The target is the catalytic subunit of molybdopterin synthase, an enzyme of molybdenum cofactor biosynthesis. The site spans helices, strands and loops, and combines methionine and aromatic side chains with several charged ones.

Target sequence: MPRIHVQVQTEPFDPTHESTLLLAGHPDVGAMASFVGLVRGDGGLCSMELEHYPGMTESMMTRIAESAVSRFGLLGCTIIHRVGRLTVGAPIVLVLCTAAHRGTAFAAVEFVMDWLKSRAPFWKKEEFSDGRIQWVQPREQDAHSLQRWEDGQGDSPGIASPSSPAPPSKAE

Starting design, an 84-residue minibinder: NKRRENLERELRSDKEMLRMGERALRKERRKYERARRELARAGGKDEELKEEVRELRGKIQFLKGMIEFFREAIEELKEEIAKA

Structure prediction before any mutation:
């Protein structure tokens, strides 16, 4: 039975603890892939503040996790996203995917992150060292990343569908 | 059966999320239109109003995306429930 854990929180997460929880009682797991997103210090950035719509955010993240489990046959999927004020270097998101094989686990992490960056209901205010405040707009690039998954061409080369022998002809 | 009951629970939850998103969108649109009118009255020169308009446009864009997400999810759930 696949294990799904989704959480939105202000507190830091503990990747080791979350990994232990996801692996418990799952002897069939052959691989776990993880991604930790961090706040980058580009262009004088000091901090950011993330807002979300409680309830709605968690529902979207749960649907993304369920889609990943179904699409890749995952044994487990954990998504934890932080909100509130985050300084440069702070961990902001954790994605864990467990599967029988490593190619599947890696592909699933990419799938989840592409969806989170494009569809997750977070919006943010960036604060800079010179006092500027900037509201971040969705990136056109993130929308293109989702297209590869929607057309069925964004599958990992290691798990390409039987009817789709080649990966997408063009990278993002 | 248990699968059908789970799908119906998810459908009710997604419908509630959609209604919340639509209410939030209407609220932010009203704020946006007011801020735009105030900025126009200031001749387009009030930097605080410019930033407010930009913030509200961003919120509206995110809410539209969330609303579309739940609309698609609801249609898929309805189809799955009809098959169950």
């Amino acid at each position: 039975m696949p294990r799904i854990h989704v959480q939105v929180q202000t507190e830091p997460f503990d990747p080791t603890h979350e990994s232990t929880l996801l692996l418990a009682g799952h002897p069939d797991v052959g691989a776990m892939a993880s991604f930790v997103g961090l706040v980058r210090g580009d262009g004088g950035l000091c901090s950011m503040e993330l807002e979300h719509y409680p309830g709605m955010t968690e529902s979207m993240m749960t649907r993304i996790a369920e889609s990943a489990v179904s699409r890749f046959g995952l044994l487990g999927c954990t998504i934890i996203h932080r909100v509130g004020r985050l300084t440069v270097g702070a961990p902001i998101v954790l994605v864990l995917c467990t599967a029988a094989h490593r190619g599947t686990a890696f592909a699933a992490v990419e799938f989840v992150m592409d969806w989170l960056k494009s569809r997750a209901p977070f919006w943010k205010k960036e604060e800079f060292s010179d006092g500027r405040i900037q509201w971040v707009q969705p990136r056109e690039q993130d929308a293109h990343s989702l297209q590869r998954w929607e057309d069925g061409q964004g599958d990992s080369p290691g798990i390409a569908s039987p009817s789709s022998p080649a990966p997408p002809s063009k990278a993002e | 059966n248990k699968r059908r009951e789970n799908l119906e629970r998810e459908l009710r939850s997604d419908k509630e999320m959609l209604r919340m998103g639509e209410r939030a969108l209407r609220k932010e649109r009203r704020k946006y239109e007011r801020a735009r009118r105030e900025l126009a009255r200031a001749g387009g020169k009030d930097e605080e109003l410019k930033e407010e308009v930009r913030e509200l446009r961003g919120k509206i864009q995110f809410l539209k995306g969330m609303i579309e997400f739940f609309r698609e999810a609801i249609e898929e759930l309805k189809e799955e429930i009809a098959k169950a």

At the start, helix 2 of the binder lays Phe62, Leu63, Met66, Phe69 and Phe70 against a surface that includes target Tyr53, Met56, Met60 and Trp123. Helix 1 adds Met17, beside target Gly55 and Met56, and Asp14, which pairs with target Arg63. All structures and binding effects here are model predictions, and experiments might show otherwise.

In round 1, predicted affinity after S13L, E51L and F69V stands about level with that of the starting design, which is retained. Binder Phe69 rests on target Met60 and Arg63, whereas the smaller Val69 meets target Arg119 in a shifted pose. Binder Leu13 grazes target Arg63, and Leu51 has no lasting partner. New packing by binder Met17 and Met20 may offset the loss of the ring.

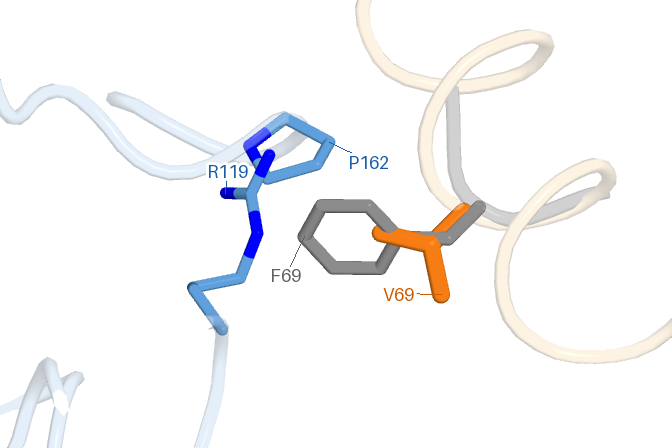
F69V near target Arg119 and Pro162, with the old binder laid onto the new pose, the old side chain gray, the new one orange and target residues blue. Throughout, dashed lines are the polar contacts of just the one model drawn; only those that persist from model to model count as bonds in the text.

Round 2 examines M20Q, which enhances predicted binding and is carried forward. Binder Met20 only brushes target Met56, while Gln20 lightly touches both Pro54 and Met56 as the pose shifts. A polar amide may suit this peripheral position better, although such faint contacts do not explain the gain.

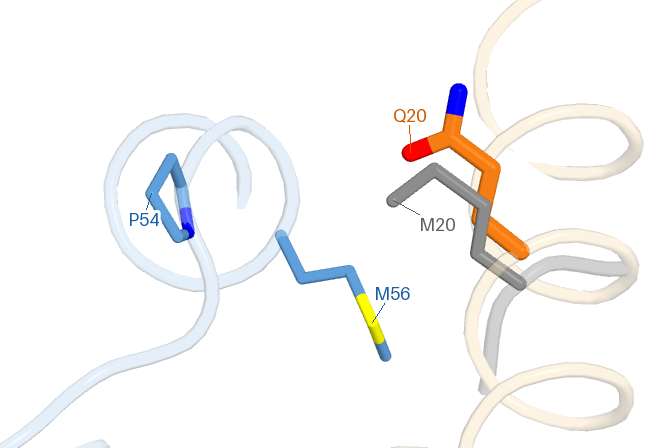
M20Q beside target Pro54 and Met56.

Introduced into the best design so far in round 3, L63N produces a loss in predicted binding. Both side chains lie against target Tyr53. The difference is therefore probably chemical: asparagine offers the ring less nonpolar surface and is more costly to remove from water.

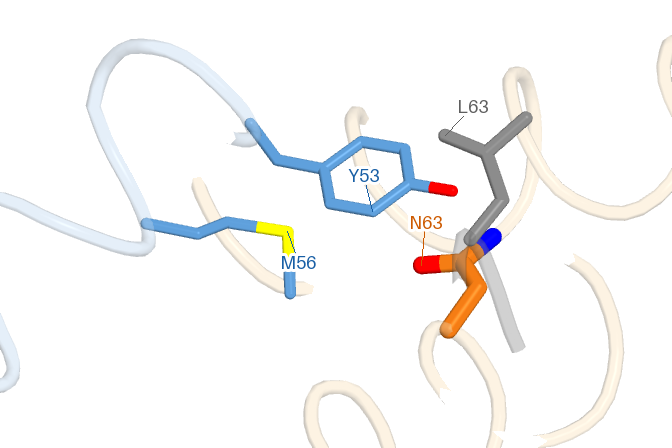
L63N with target Tyr53 and Met56.

For G21N in round 4, the direction of predicted binding is steeply downward. Gly21 in binder helix 1 just reaches target Met56, and with asparagine there the binder cannot be placed reliably. Glycine has no side chain, so the position may lack room for one of this size.

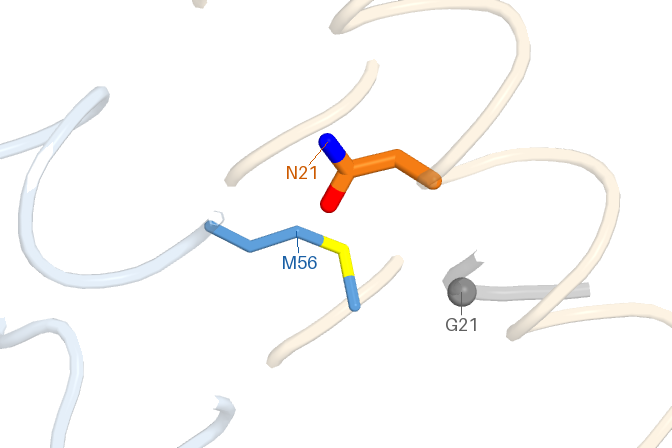
G21N beside target Met56.

In round 5, computed affinity after E10V, A73K and E76Q roughly matches that of the best design so far, and none is kept. Binder Val10 removes a negative charge near target Glu66 and leans on target Arg63. Binder Lys73 hydrogen-bonds to target Ser67, where alanine only grazes Arg63, and position 76 stays free of steady contact. Lost packing at binder Met17 and Phe70 may cancel any benefit.

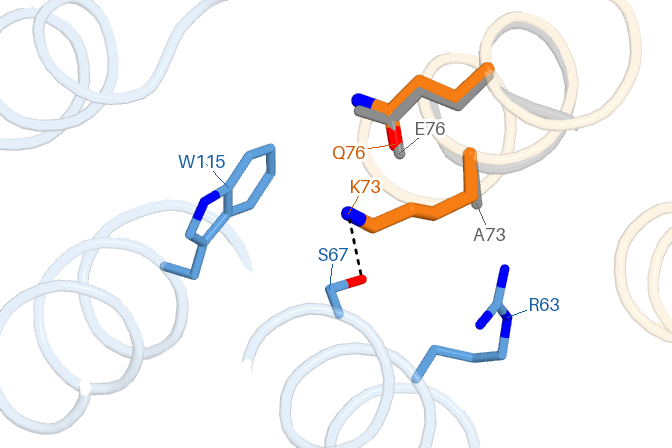
A73K and E76Q with target Arg63, Ser67 and Trp115, the old binder superposed on the new pose.

Round 6 examines A73W, which leaves modelled binding essentially unaffected and is not adopted. The large indole turns a faint contact with target Arg63 into full packing, and the pose shifts. Extra bulk at this point on helix 2 apparently adds little.

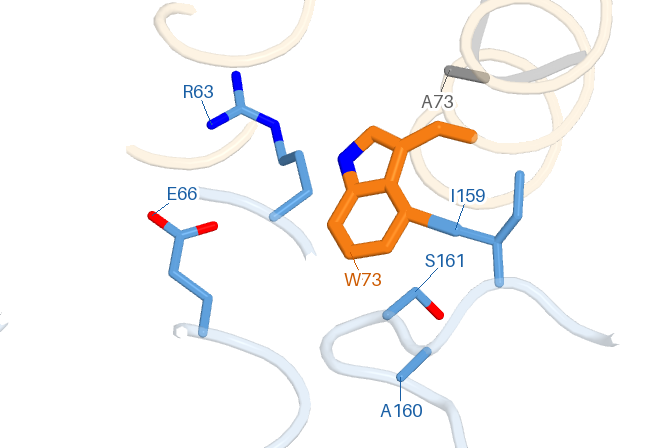
A73W with target Arg63, Glu66 and Ile159 to Ser161.

In round 7, E10R produces a gain in predicted binding and joins M20Q in the best design so far. Binder Glu10 sits near the like-charged target Glu66, whereas Arg10 forms a salt bridge with it in a shifted pose. Turning repulsion into attraction plausibly outweighs the cost of placing a positive charge near target Arg63.

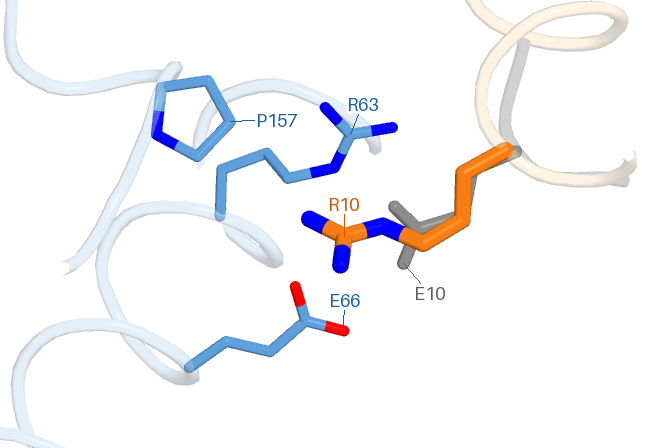
E10R with target Arg63, Glu66 and Pro157.

With F69Y in round 8, computed binding moves sharply downward. Binder Tyr69 still lies on target Met60 but exchanges target Arg63 for Gly158 as the pose moves. The added hydroxyl may be hard to accommodate here, and a new hydrogen bond from binder Glu28 to target Tyr53 evidently does not compensate.

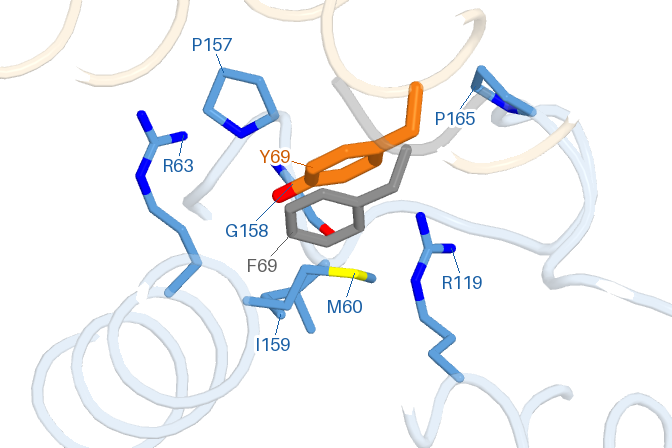
F69Y with target Met60, Arg63, Arg119 and Gly158.

In round 9, predicted affinity after K59M, A73Y and E79R stands far below that of the best design so far. Binder Met59 keeps the packing of Lys59 on target Trp123 but loses its salt bridge to target Glu51. Binder Tyr73 settles on target Arg63, while Arg79 has no steady partner. The missing salt bridge is a likely contributor, though this round cannot separate the substitutions.

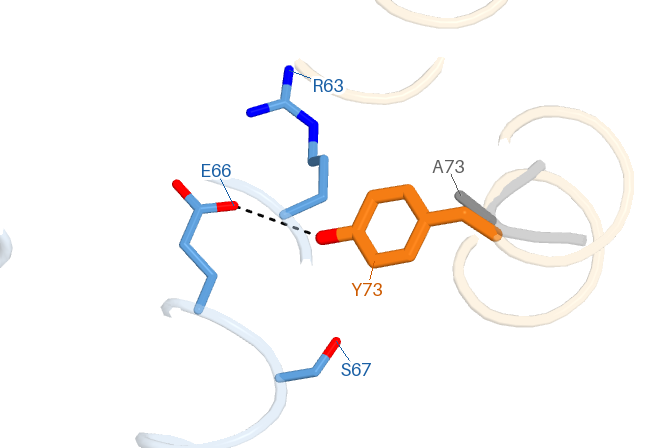
A73Y with target Arg63, Glu66 and Ser67, the old binder superposed on the new pose.

Round 10 examines F70Y, and predicted binding is greatly diminished. Binder Phe70 nestles against target Met56, Ser59 and Met60, but Tyr70 retains only Met56. The pose shifts, and binder Met17 leaves target Gly55. As at position 69, a hydroxyl seems poorly matched to this methionine-rich surface.

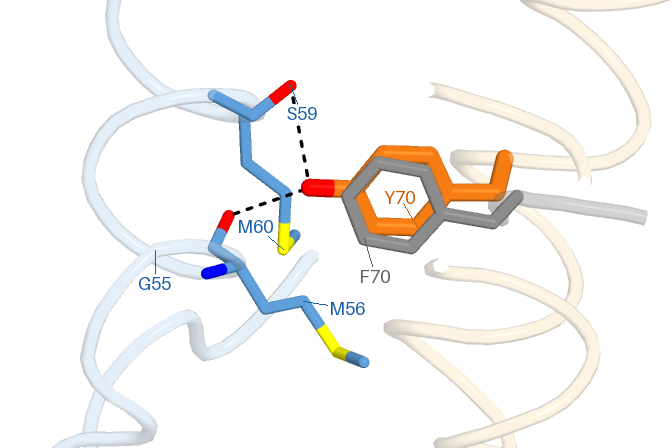
F70Y with target Gly55, Met56, Ser59 and Met60.

Introduced in round 11, K59Q produces a loss in modelled binding. Glutamine still lies along target Trp123 but, being neutral, cannot form the salt bridge to target Glu51. Binder Met17 also parts from target Gly55. Together with round 9, this suggests that the charge of Lys59 matters beyond its packing.

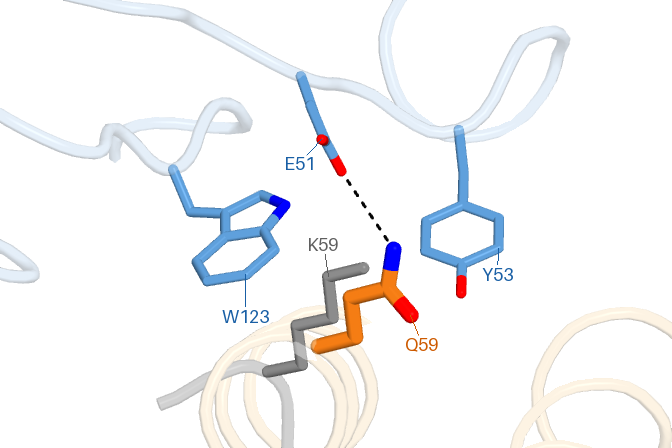
K59Q with target Glu51, Tyr53 and Trp123.

For E55S in round 12, the predicted direction of binding is downward. Binder Glu55 rests on target Trp135, though close to the like-charged target Glu51. Serine removes that repulsion but only skims target Trp123 and Trp135, so the lost packing may cost more than the electrostatic relief returns.

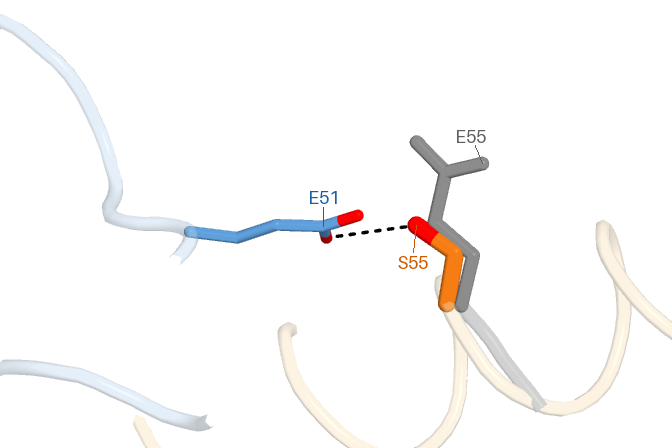
E55S near target Glu51, the old binder superposed on the new pose.

In round 13, expected affinity after R10D, E51D and E55R stands below that of the best design so far. Binder Asp51 hydrogen-bonds to target Trp135, and binder Arg55 pairs with target Glu51 while staying on Trp135. However, binder Lys59 loses its own bridge to that glutamate, and Asp10 forfeits the bridge to target Glu66. The new pairings apparently fail to repay the old.

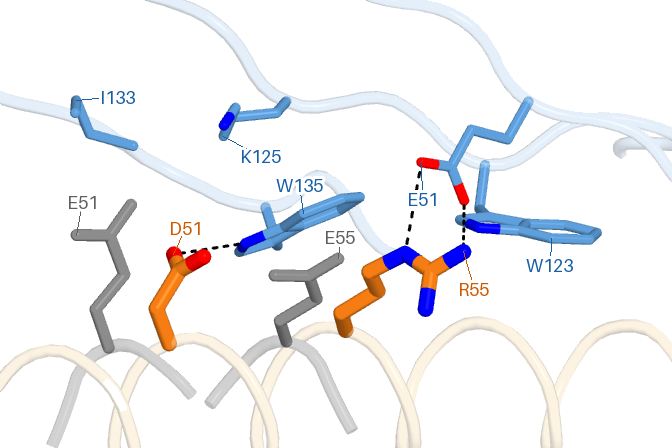
E55R and E51D in the binder with target Glu51, Trp123, Ile133 and Trp135.

Round 14 examines M17R, E51Q and E79R, which together enhance predicted binding and are all carried forward. Binder Arg17 covers target Gly55 and Met56 as methionine does, Gln51 grazes target Ile133 and Trp135, and Arg79 makes no stable contact. Elsewhere, binder Gln20 now hydrogen-bonds to the backbone of target Pro54 and presses on Met56, and binder Glu55 is no longer close to target Glu51. These indirect changes may underlie the gain, but no single substitution can be credited.

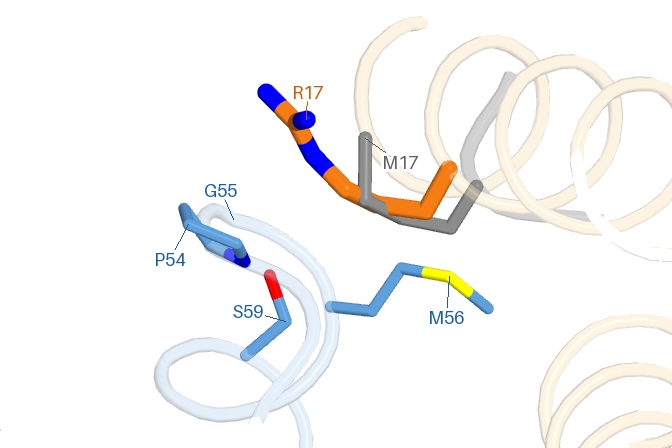
M17R with target Pro54, Gly55, Met56 and Ser59.

Introduced together in round 15, E55A, L63E and E72D produce a large loss in predicted binding. Beforehand, binder Glu55 and Glu72 hydrogen-bond to target Trp135 and Ser163, respectively, and Leu63 lies on target Tyr53. The variant yields no dependable arrangement, so its contacts are unknown. Placing a charge at position 63 is a plausible cause, given round 3.

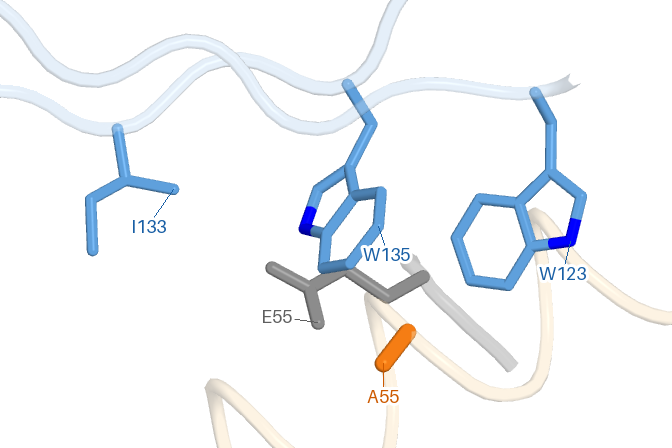
E55A with target Trp123, Ile133 and Trp135.

With E55R alone in round 16, computed binding moves downward. Binder Arg55 gains a salt bridge to target Glu51 and stays against Trp135, but gives up the hydrogen bond to it. Other hydrogen bonds form in the shifted pose, yet binder Arg17 and Gln20 lose their packing on target Met56, and Gln20 releases target Pro54. A favorable local pairing may thus be paid for on the other helix.

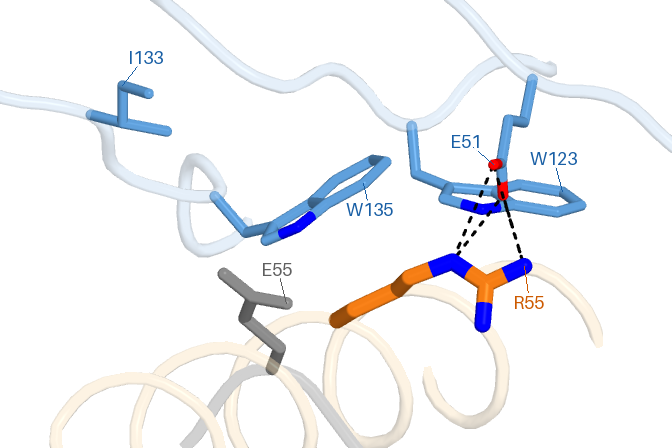
E55R with target Glu51, Trp123, Ile133 and Trp135.

In round 17, predicted affinity after L63S falls far below that of the best design so far. The leucine on target Tyr53 gives way to a small polar residue, and no well-defined complex emerges. This agrees with the asparagine and glutamate variants in suggesting that the position needs nonpolar bulk.

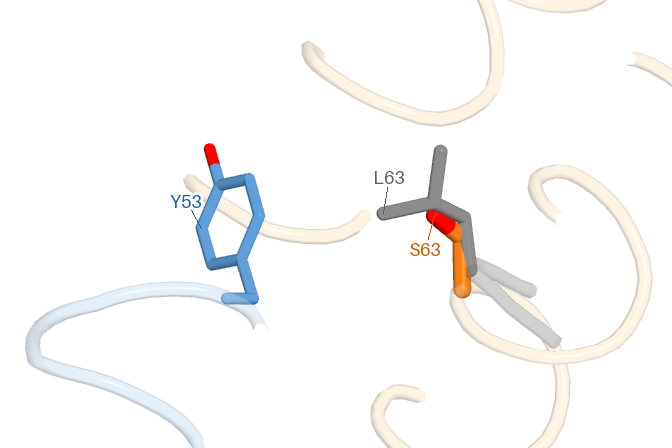
L63S beside target Tyr53.

The best design overall is that of round 14, which carries E10R, M17R, M20Q, E51Q and E79R and is predicted to bind far better than the starting design.

Final sequence: NKRRENLERRLRSDKERLRQGERALRKERRKYERARRELARAGGKDEELKQEVRELRGKIQFLKGMIEFFREAIEELKREIAKA

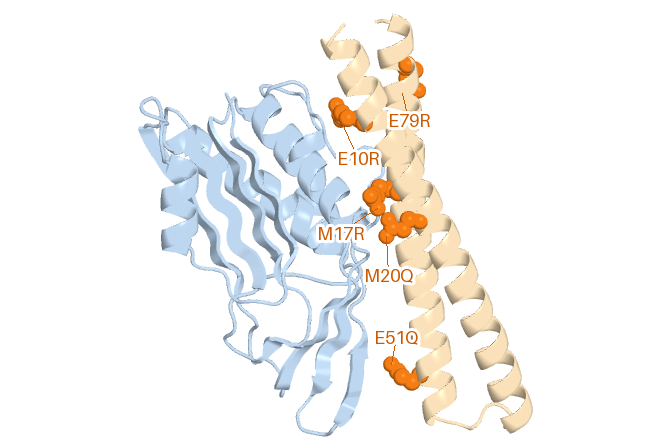
The final complex, with the target pale blue, the binder pale orange and the side chains that differ from the start as orange spheres.

Against this target, the predictions favor a hydrophobic face on binder helix 2. Phe62 meets target Tyr53 and Pro121 to Trp123, Leu63 meets Tyr53, and Met66, Phe69 and Phe70 together cover target Met56 and Met60. The roles of Phe62 and Met66 are inferred from contacts alone.

Around this face, the predictions favor polar side chains matched to their partners: binder Arg10 for target Glu66, Lys59 for target Glu51 and Trp123, and Glu55 for target Trp135, with the unvaried Asp14 opposite target Arg63. Binder Gln20 suits the edge by target Pro54, and arginine is accommodated at position 17. They disfavor polar residues at binder position 63, tyrosine at 69 or 70, asparagine in place of Gly21, neutral replacements for Lys59, and serine or arginine at 55. Enlarging binder Ala73 brings no evident predicted benefit.